# Side-chain substitutions in a minibinder for Protein P54

The target was the NlpC/P60 domain of Protein P54 from Enterococcus faecium.

Target sequence: SVNGAAIVAEAYKYIGTPYVWGGKDPSGFDCSGFTRYVYLQVTGRDIGGWTVPQESAGTKISVSQAKAGDLLFWGSAGGTYHVAISLGGGQYIHAPQPGENVKVGSVQWYTPDFAVSM

Starting minibinder: MDLEEIKNASLEEIEAYYAKHLKEMIDQMRAANGGTDDFSGEMLAHIINALHMYKNTLKIHKELQ

Predicted starting complex, target first:
């Protein structure tokens, strides 16, 4: 399994980085580019190029079971449209959408559909 | 938009925010796609997220009034 604390520590480095469609590095990220980059830095593994391939990076679990470092997904499996890195405790970090930057979000206010245990 | 921004915005301001950013993203996609709207599943996922975030923002706005 992956070191969730290391994933979270790496993810926090990019708070404030602009959302850029197609962005996959710290000059600008989209949602899956952000998760991919963080996982590349910490683990050296490419978890997938966008949300749908990233669904297979680990084992599907419920959102309530997600721990720090796990992935959170919006949409049905095979049709996901957003991904974030769990911080645990109903919080996550993500590159959310155009006009915003990488930031912390809350399951309370934008609720993922499932998680993947990493 | 953060919660305070959503609470204080008019419905027209929320619509304009999402319309502007969605249009800008679609223009970038079309340019990357040789000028066509034959978008891949990956490109469509970004559009779908923007629409879900818009719907979710409207829901939050209603709850915070």
């Amino acid at each position: 399994s992956v070191n969730g604390a290391a994933i979270v520590a790496e993810a926090y480095k990019y708070i404030g980085t602009p959302y850029v469609w197609g962005g996959k590095d710290p000059s600008g990220f989209d949602c899956s580019g952000f998760t991919r980059y963080v996982y590349l830095q910490v683990t050296g593994r490419d978890i997938g190029g966008w949300t749908v391939p990233q669904e297979s990076a680990g084992t599907k679990i419920s959102v309530s079971q997600a721990k720090a470092g796990d992935l959170l997904f919006w949409g049905s499996a095979g049709g996901t449209y957003h991904v974030a890195i769990s911080l645990g405790g109903g919080q996550y970090i993500h590159a959310p959408q155009p006009g915003e930057n990488v930031k912390v979000g809350s399951v309370q206010w934008y609720t993922p559909d499932f998680a993947v245990s990493m | 938009m953060d919660l305070e921004e959503i609470k204080n915005a008019s419905l027209e301001e929320i619509e304009a925010y999402y319309a502007k950013h969605l249009k800008e993203m679609i223009d970038q996609m079309r340019a990357a796609n040789g000028g066509t709207d034959d978008f891949s599943g990956e490109m469509l996922a970004h559009i779908i997220n923007a629409l879900h975030m818009y719907k979710n923002t409207l829901k939050i706005h209603k709850e915070l009034q």

All structures and changes in binding described here were computed, not measured.

## 1. Ile48Leu + His52Val

Ile48Leu + His52Val was expected to leave affinity about the same, so the starting design remained the current lead. In the binder's third helix, Leu48 lay against target Tyr81 as isoleucine had. Val52 gave up histidine's hydrogen bond to Tyr81 but touched both that ring and target Tyr110, possibly an even trade.

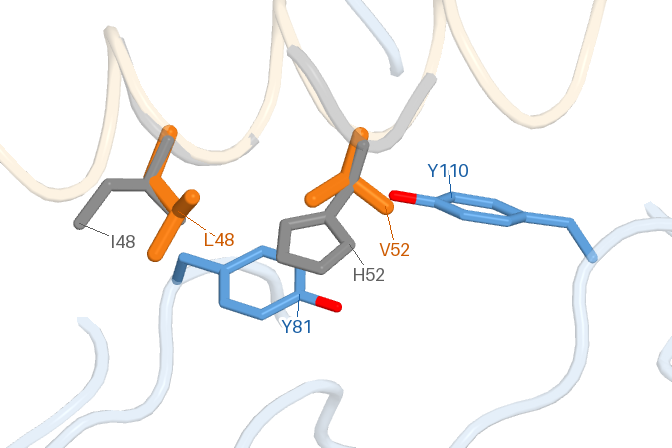
Ile48Leu and His52Val, with old side chains in gray, new ones in orange, and target Tyr81 and Tyr110 in blue. The close-ups each come from a single predicted structure, whose polar contacts are dashed; the text goes by what most predictions agree on, which may be fewer bonds.

## 2. Met25Leu + Asn56Ser

The calculation favored Met25Leu + Asn56Ser, which became the current lead. Leu25, in the second helix, retained methionine's contacts with target Trp21 and Pro98. Ser56, in the third, still hydrogen-bonded to the backbone of target Trp109 and rested against Tyr110. Less flexible side chains may have made the same contacts more cheaply, though neither substitution was tested alone.

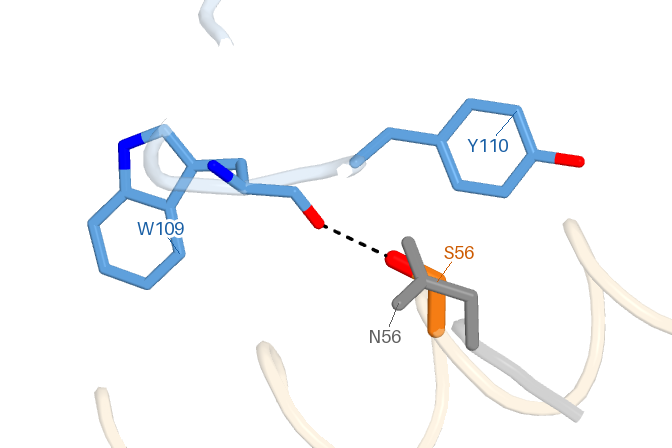
Asn56Ser beside target Trp109 and Tyr110.

## 3. His46Ile + Asn49Tyr

His46Ile + Asn49Tyr was expected to be a far weaker binder and was dropped. In the current lead's third helix, His46 touched target Trp21 and hydrogen-bonded to Asp30, while binder Asn49 hydrogen-bonded to target His82, Tyr110 and the Pro96 backbone. The mutant could not be placed reliably on the target. Plausibly, nonpolar isoleucine and bulky tyrosine could not sustain this polar network.

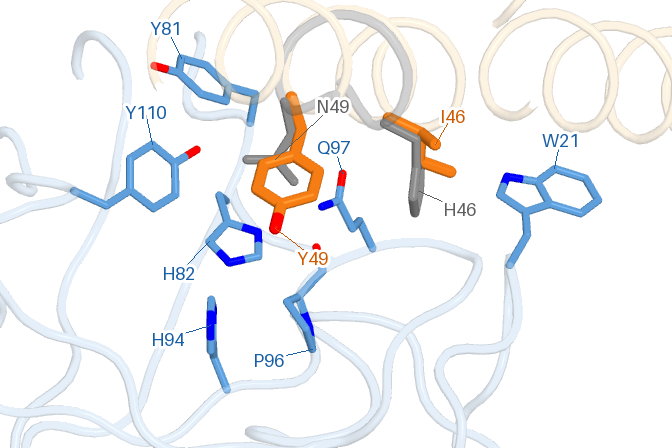
His46Ile and Asn49Tyr among target residues including Trp21, His82, Pro96 and Tyr110.

## 4. Leu3Phe + Glu42Phe + Met43Tyr + Asn49Ser

Leu3Phe + Glu42Phe + Met43Tyr + Asn49Ser was strongly disfavored by the calculation and was not kept. Binder Leu3, Glu42 and Met43 had touched target Trp109, Trp50 and Trp21, respectively. No dependable binding geometry emerged to show what replaced these contacts. Serine may have been too short to reach asparagine's partners, but the new aromatic rings could also have interfered.

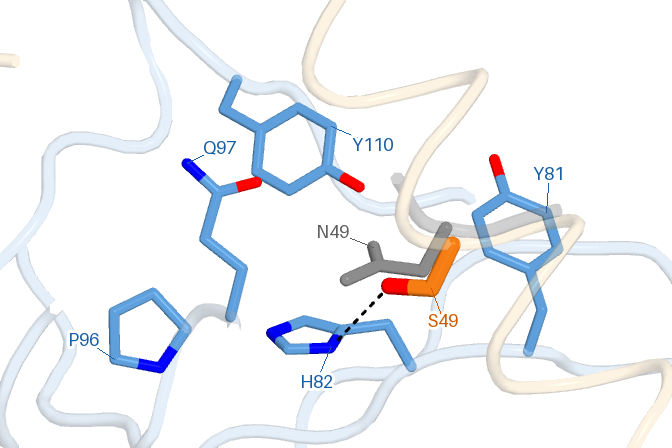
Asn49Ser near target Tyr81, His82, Pro96 and Tyr110.

## 5. Tyr18Asn + Gln28Val + Met29Ile

Tyr18Asn + Gln28Val + Met29Ile was expected to reduce affinity, leaving the current lead in place. In the second helix, Tyr18 had both packed against and hydrogen-bonded to target Gln97, which the shorter asparagine hardly reached. Binder Val28 and Ile29 still met target Trp21. That suggested position 18 as a cause, although hydrogen bonds also shifted elsewhere, with binder His46 switching from target Asp30 to Tyr19.

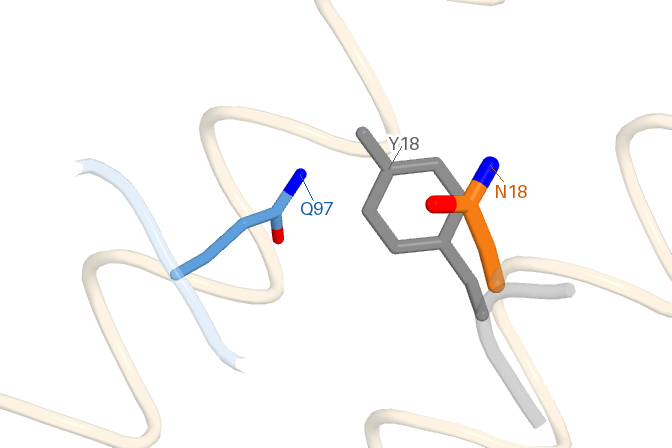
Tyr18Asn next to target Gln97.

## 6. Tyr17Trp + His21Gly + Glu63Ile

Tyr17Trp + His21Gly + Glu63Ile was expected to be a stronger binder and took over as the current lead. In the second helix, Trp17 exchanged tyrosine's hydrogen bond to target Glu100 for packing across Gln97, Gly99 and Glu100. Binder Gly21 surrendered most of histidine's contact with that loop. Near the binder's C-terminus, Ile63 settled against target Trp109, which glutamate had only grazed. Added nonpolar contact at either site could explain the gain.

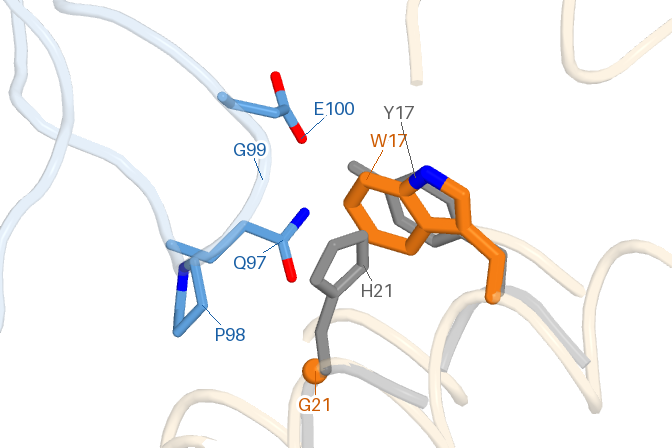
Tyr17Trp and His21Gly alongside target Gln97, Pro98, Gly99 and Glu100.

## 7. Met1Tyr + Leu25Ile

The calculation disfavored Met1Tyr + Leu25Ile, and it was set aside. At the binder's N-terminus, Tyr1 added packing against target Gln97 and Glu100 and a backbone hydrogen bond to Lys103. However, binder Trp17 lost its hold on the same loop, perhaps because the two rings competed for it. Ile25, which branches closer to the backbone than leucine, kept target Pro98 but lost Trp21.

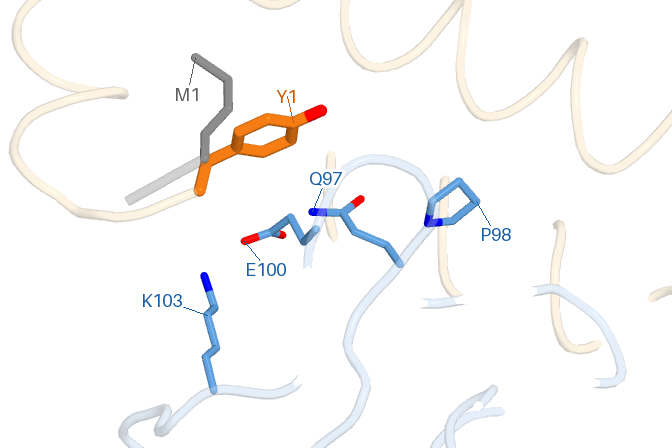
Met1Tyr with target Gln97, Pro98, Glu100 and Lys103.

## 8. Tyr18His + Gln28Ala + Ala50Leu

Predicted affinity barely moved with Tyr18His + Gln28Ala + Ala50Leu, so the current lead stood. Binder His18 lost tyrosine's interactions with target Gln97, and binder Ala28 only brushed target Trp21. In the third helix, Leu50 reached target Pro98 where alanine had made no lasting contact, which may have offset those losses.

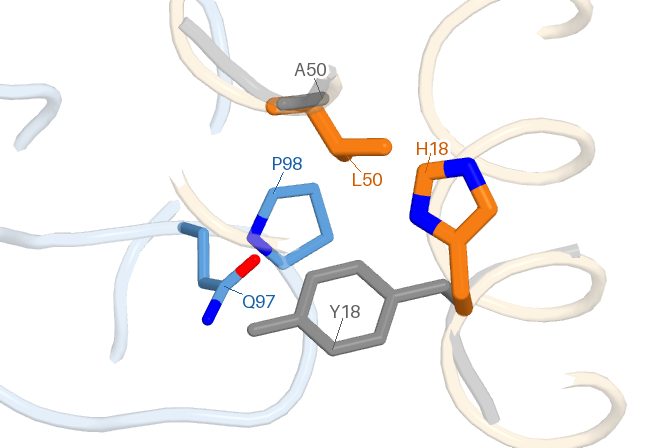
Tyr18His and Ala50Leu near target Gln97 and Pro98.

## 9. Gly41Phe + Asn49Met

Gly41Phe + Asn49Met was expected to reduce affinity sharply and was discarded. In the third helix, Phe41 lay against target Trp50 and Gly79, where glycine had offered little. Binder Met49 still touched target Tyr81 and His82 but made none of asparagine's hydrogen bonds, and binder His46 lost its bond to target Asp30. Extra packing apparently could not replace these polar interactions.

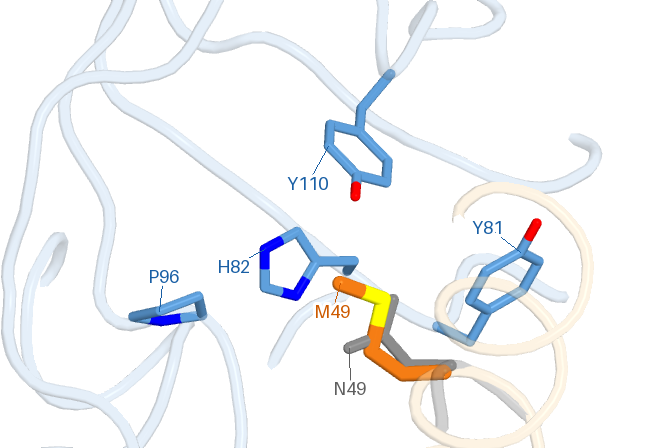
Asn49Met among target Tyr81, His82, Pro96 and Tyr110.

## 10. Trp17Ser + Ile48Leu + His52Met

Trp17Ser + Ile48Leu + His52Met was expected to be a weaker binder and was not carried forward. The small Ser17 lost tryptophan's contacts with the target loop, and neighboring binder Tyr18 let go of target Gln97. Leu48 and Met52 kept their packing, but the hydrogen bond to target Tyr81 disappeared. Since mutant 1 had tolerated similar changes at 48 and 52, position 17 seemed the likelier cause.

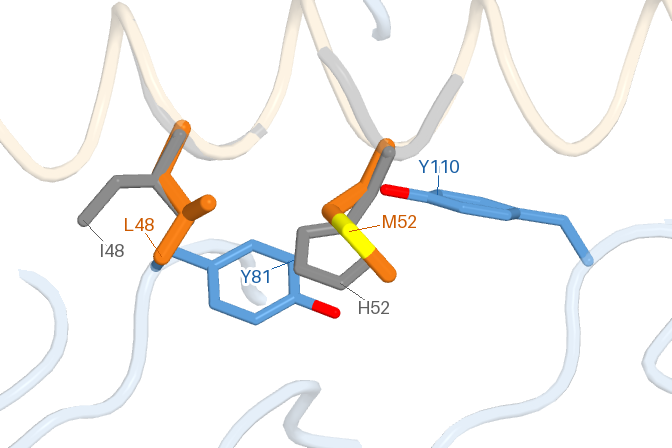
Ile48Leu and His52Met beside target Tyr81 and Tyr110.

## 11. Tyr18His + Ala50Leu

Tyr18His + Ala50Leu was neither favored nor disfavored by the calculation, and the current lead was retained. Binder His18 again lost target Gln97, but this time binder Leu50 touched that residue, possibly compensating. The resemblance to mutant 8 suggested that Gln28Ala had mattered little there.

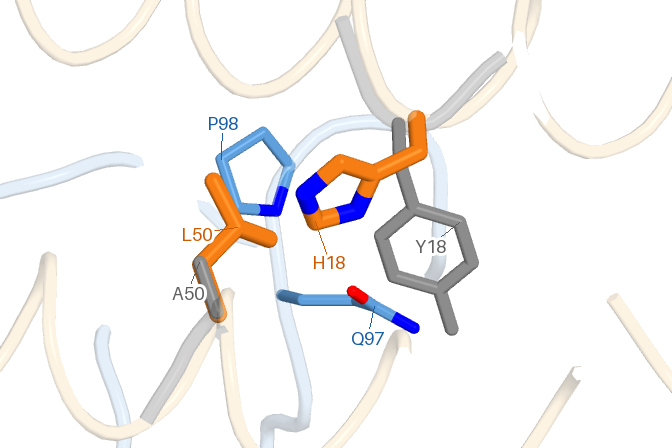
Tyr18His and Ala50Leu with target Gln97 and Pro98.

## 12. Ala19Glu + Gln28Ala + Met43Gln + Thr57Asp

Ala19Glu + Gln28Ala + Met43Gln + Thr57Asp was expected to enhance affinity slightly and became the current lead. Binder Ala28 and Gln43 touched target Trp21, as their predecessors had, while positions 19 and 57 made no consistent contact before or after. Binder His46 regained packing against target Asp30, but binder Glu42 brought a like charge near it. The contacts did not clearly explain the small gain.

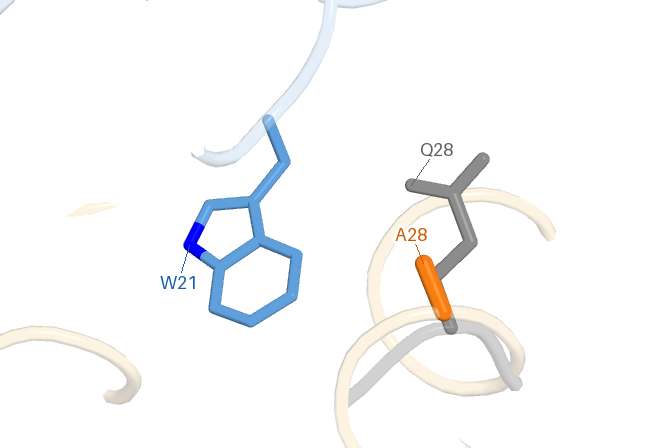
Gln28Ala next to target Trp21.

## 13. Met1His + Ala45Ser + Ile48Met

With Met1His + Ala45Ser + Ile48Met, expected affinity was essentially unchanged, and the current lead stayed. Binder Ser45 and Met48 preserved the contacts with target Tyr81. Binder His1 kept the backbone hydrogen bond to target Glu100 and added one to Lys103, perhaps helping to balance the loss of binder Trp17's loop contacts.

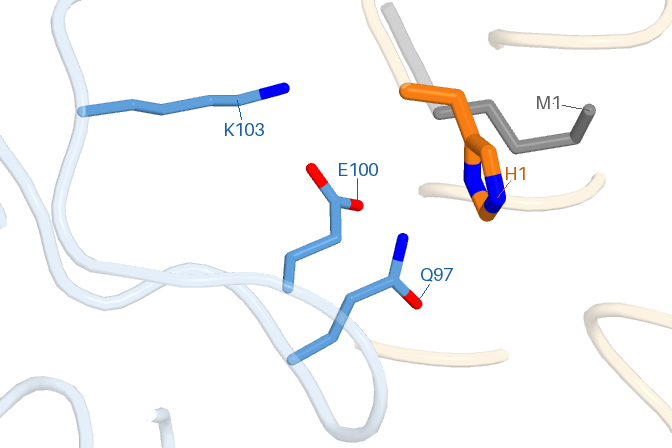
Met1His near target Gln97, Glu100 and Lys103.

## 14. Met1Ser + Trp17Asn

Met1Ser + Trp17Asn was disfavored by the calculation and was not adopted. Neither new residue engaged the target steadily, removing the backbone hydrogen bond to target Glu100 and tryptophan's packing along that loop. As in mutant 10, binder Tyr18 also lost target Gln97, suggesting that a large ring at 17 helped position its neighbor.

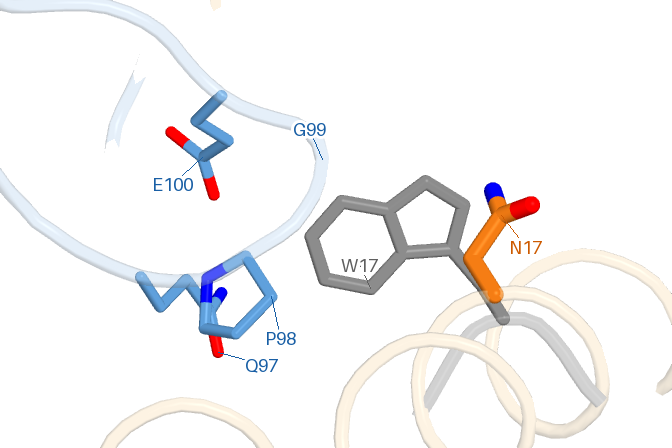
Trp17Asn alongside target Gln97, Pro98, Gly99 and Glu100.

## What this target wants from a binder

The best design was mutant 12, which also carried the substitutions of mutants 2 and 6. It was expected to be a far stronger binder than the starting design, and its interface was predicted with confidence.

Final sequence: MDLEEIKNASLEEIEAWYEKGLKELIDAMRAANGGTDDFSGEQLAHIINALHMYKSDLKIHKILQ

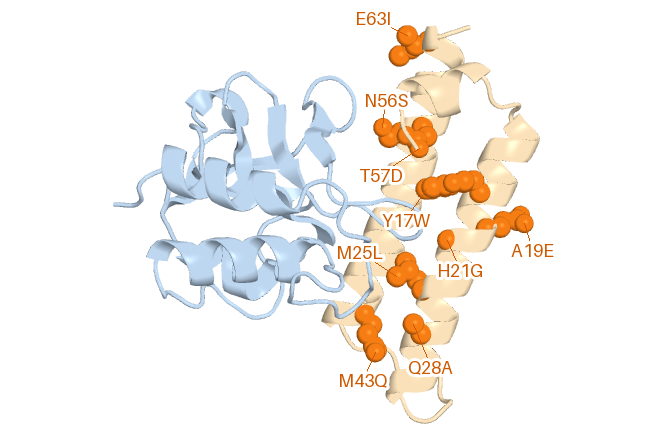
The final complex, with the target in pale blue, the binder in pale orange and side chains that differ from the start as orange spheres.

The predictions favored a polar center on the binder's third helix: Asn49 hydrogen-bonding to target His82, Tyr110 and the Pro96 backbone, with binder His46 nearby at target Asp30. Every mutant that replaced Asn49 was strongly disfavored, although each carried other substitutions too.

Around that center, the calculation preferred designs with a large aromatic residue at binder position 17 against the target's Gln97 to Glu100 loop, leucine at 25 against Trp21 and Pro98, and serine at 56 and isoleucine at 63 beside Trp109. Binder positions 28 and 48 were more permissive, accepting alanine and other aliphatic side chains, respectively.

The predictions argued against trading Asn49's hydrogen bonds for bulk, placing a small polar residue at 17, or removing Tyr18's contact with target Gln97 without supplying new packing on that loop.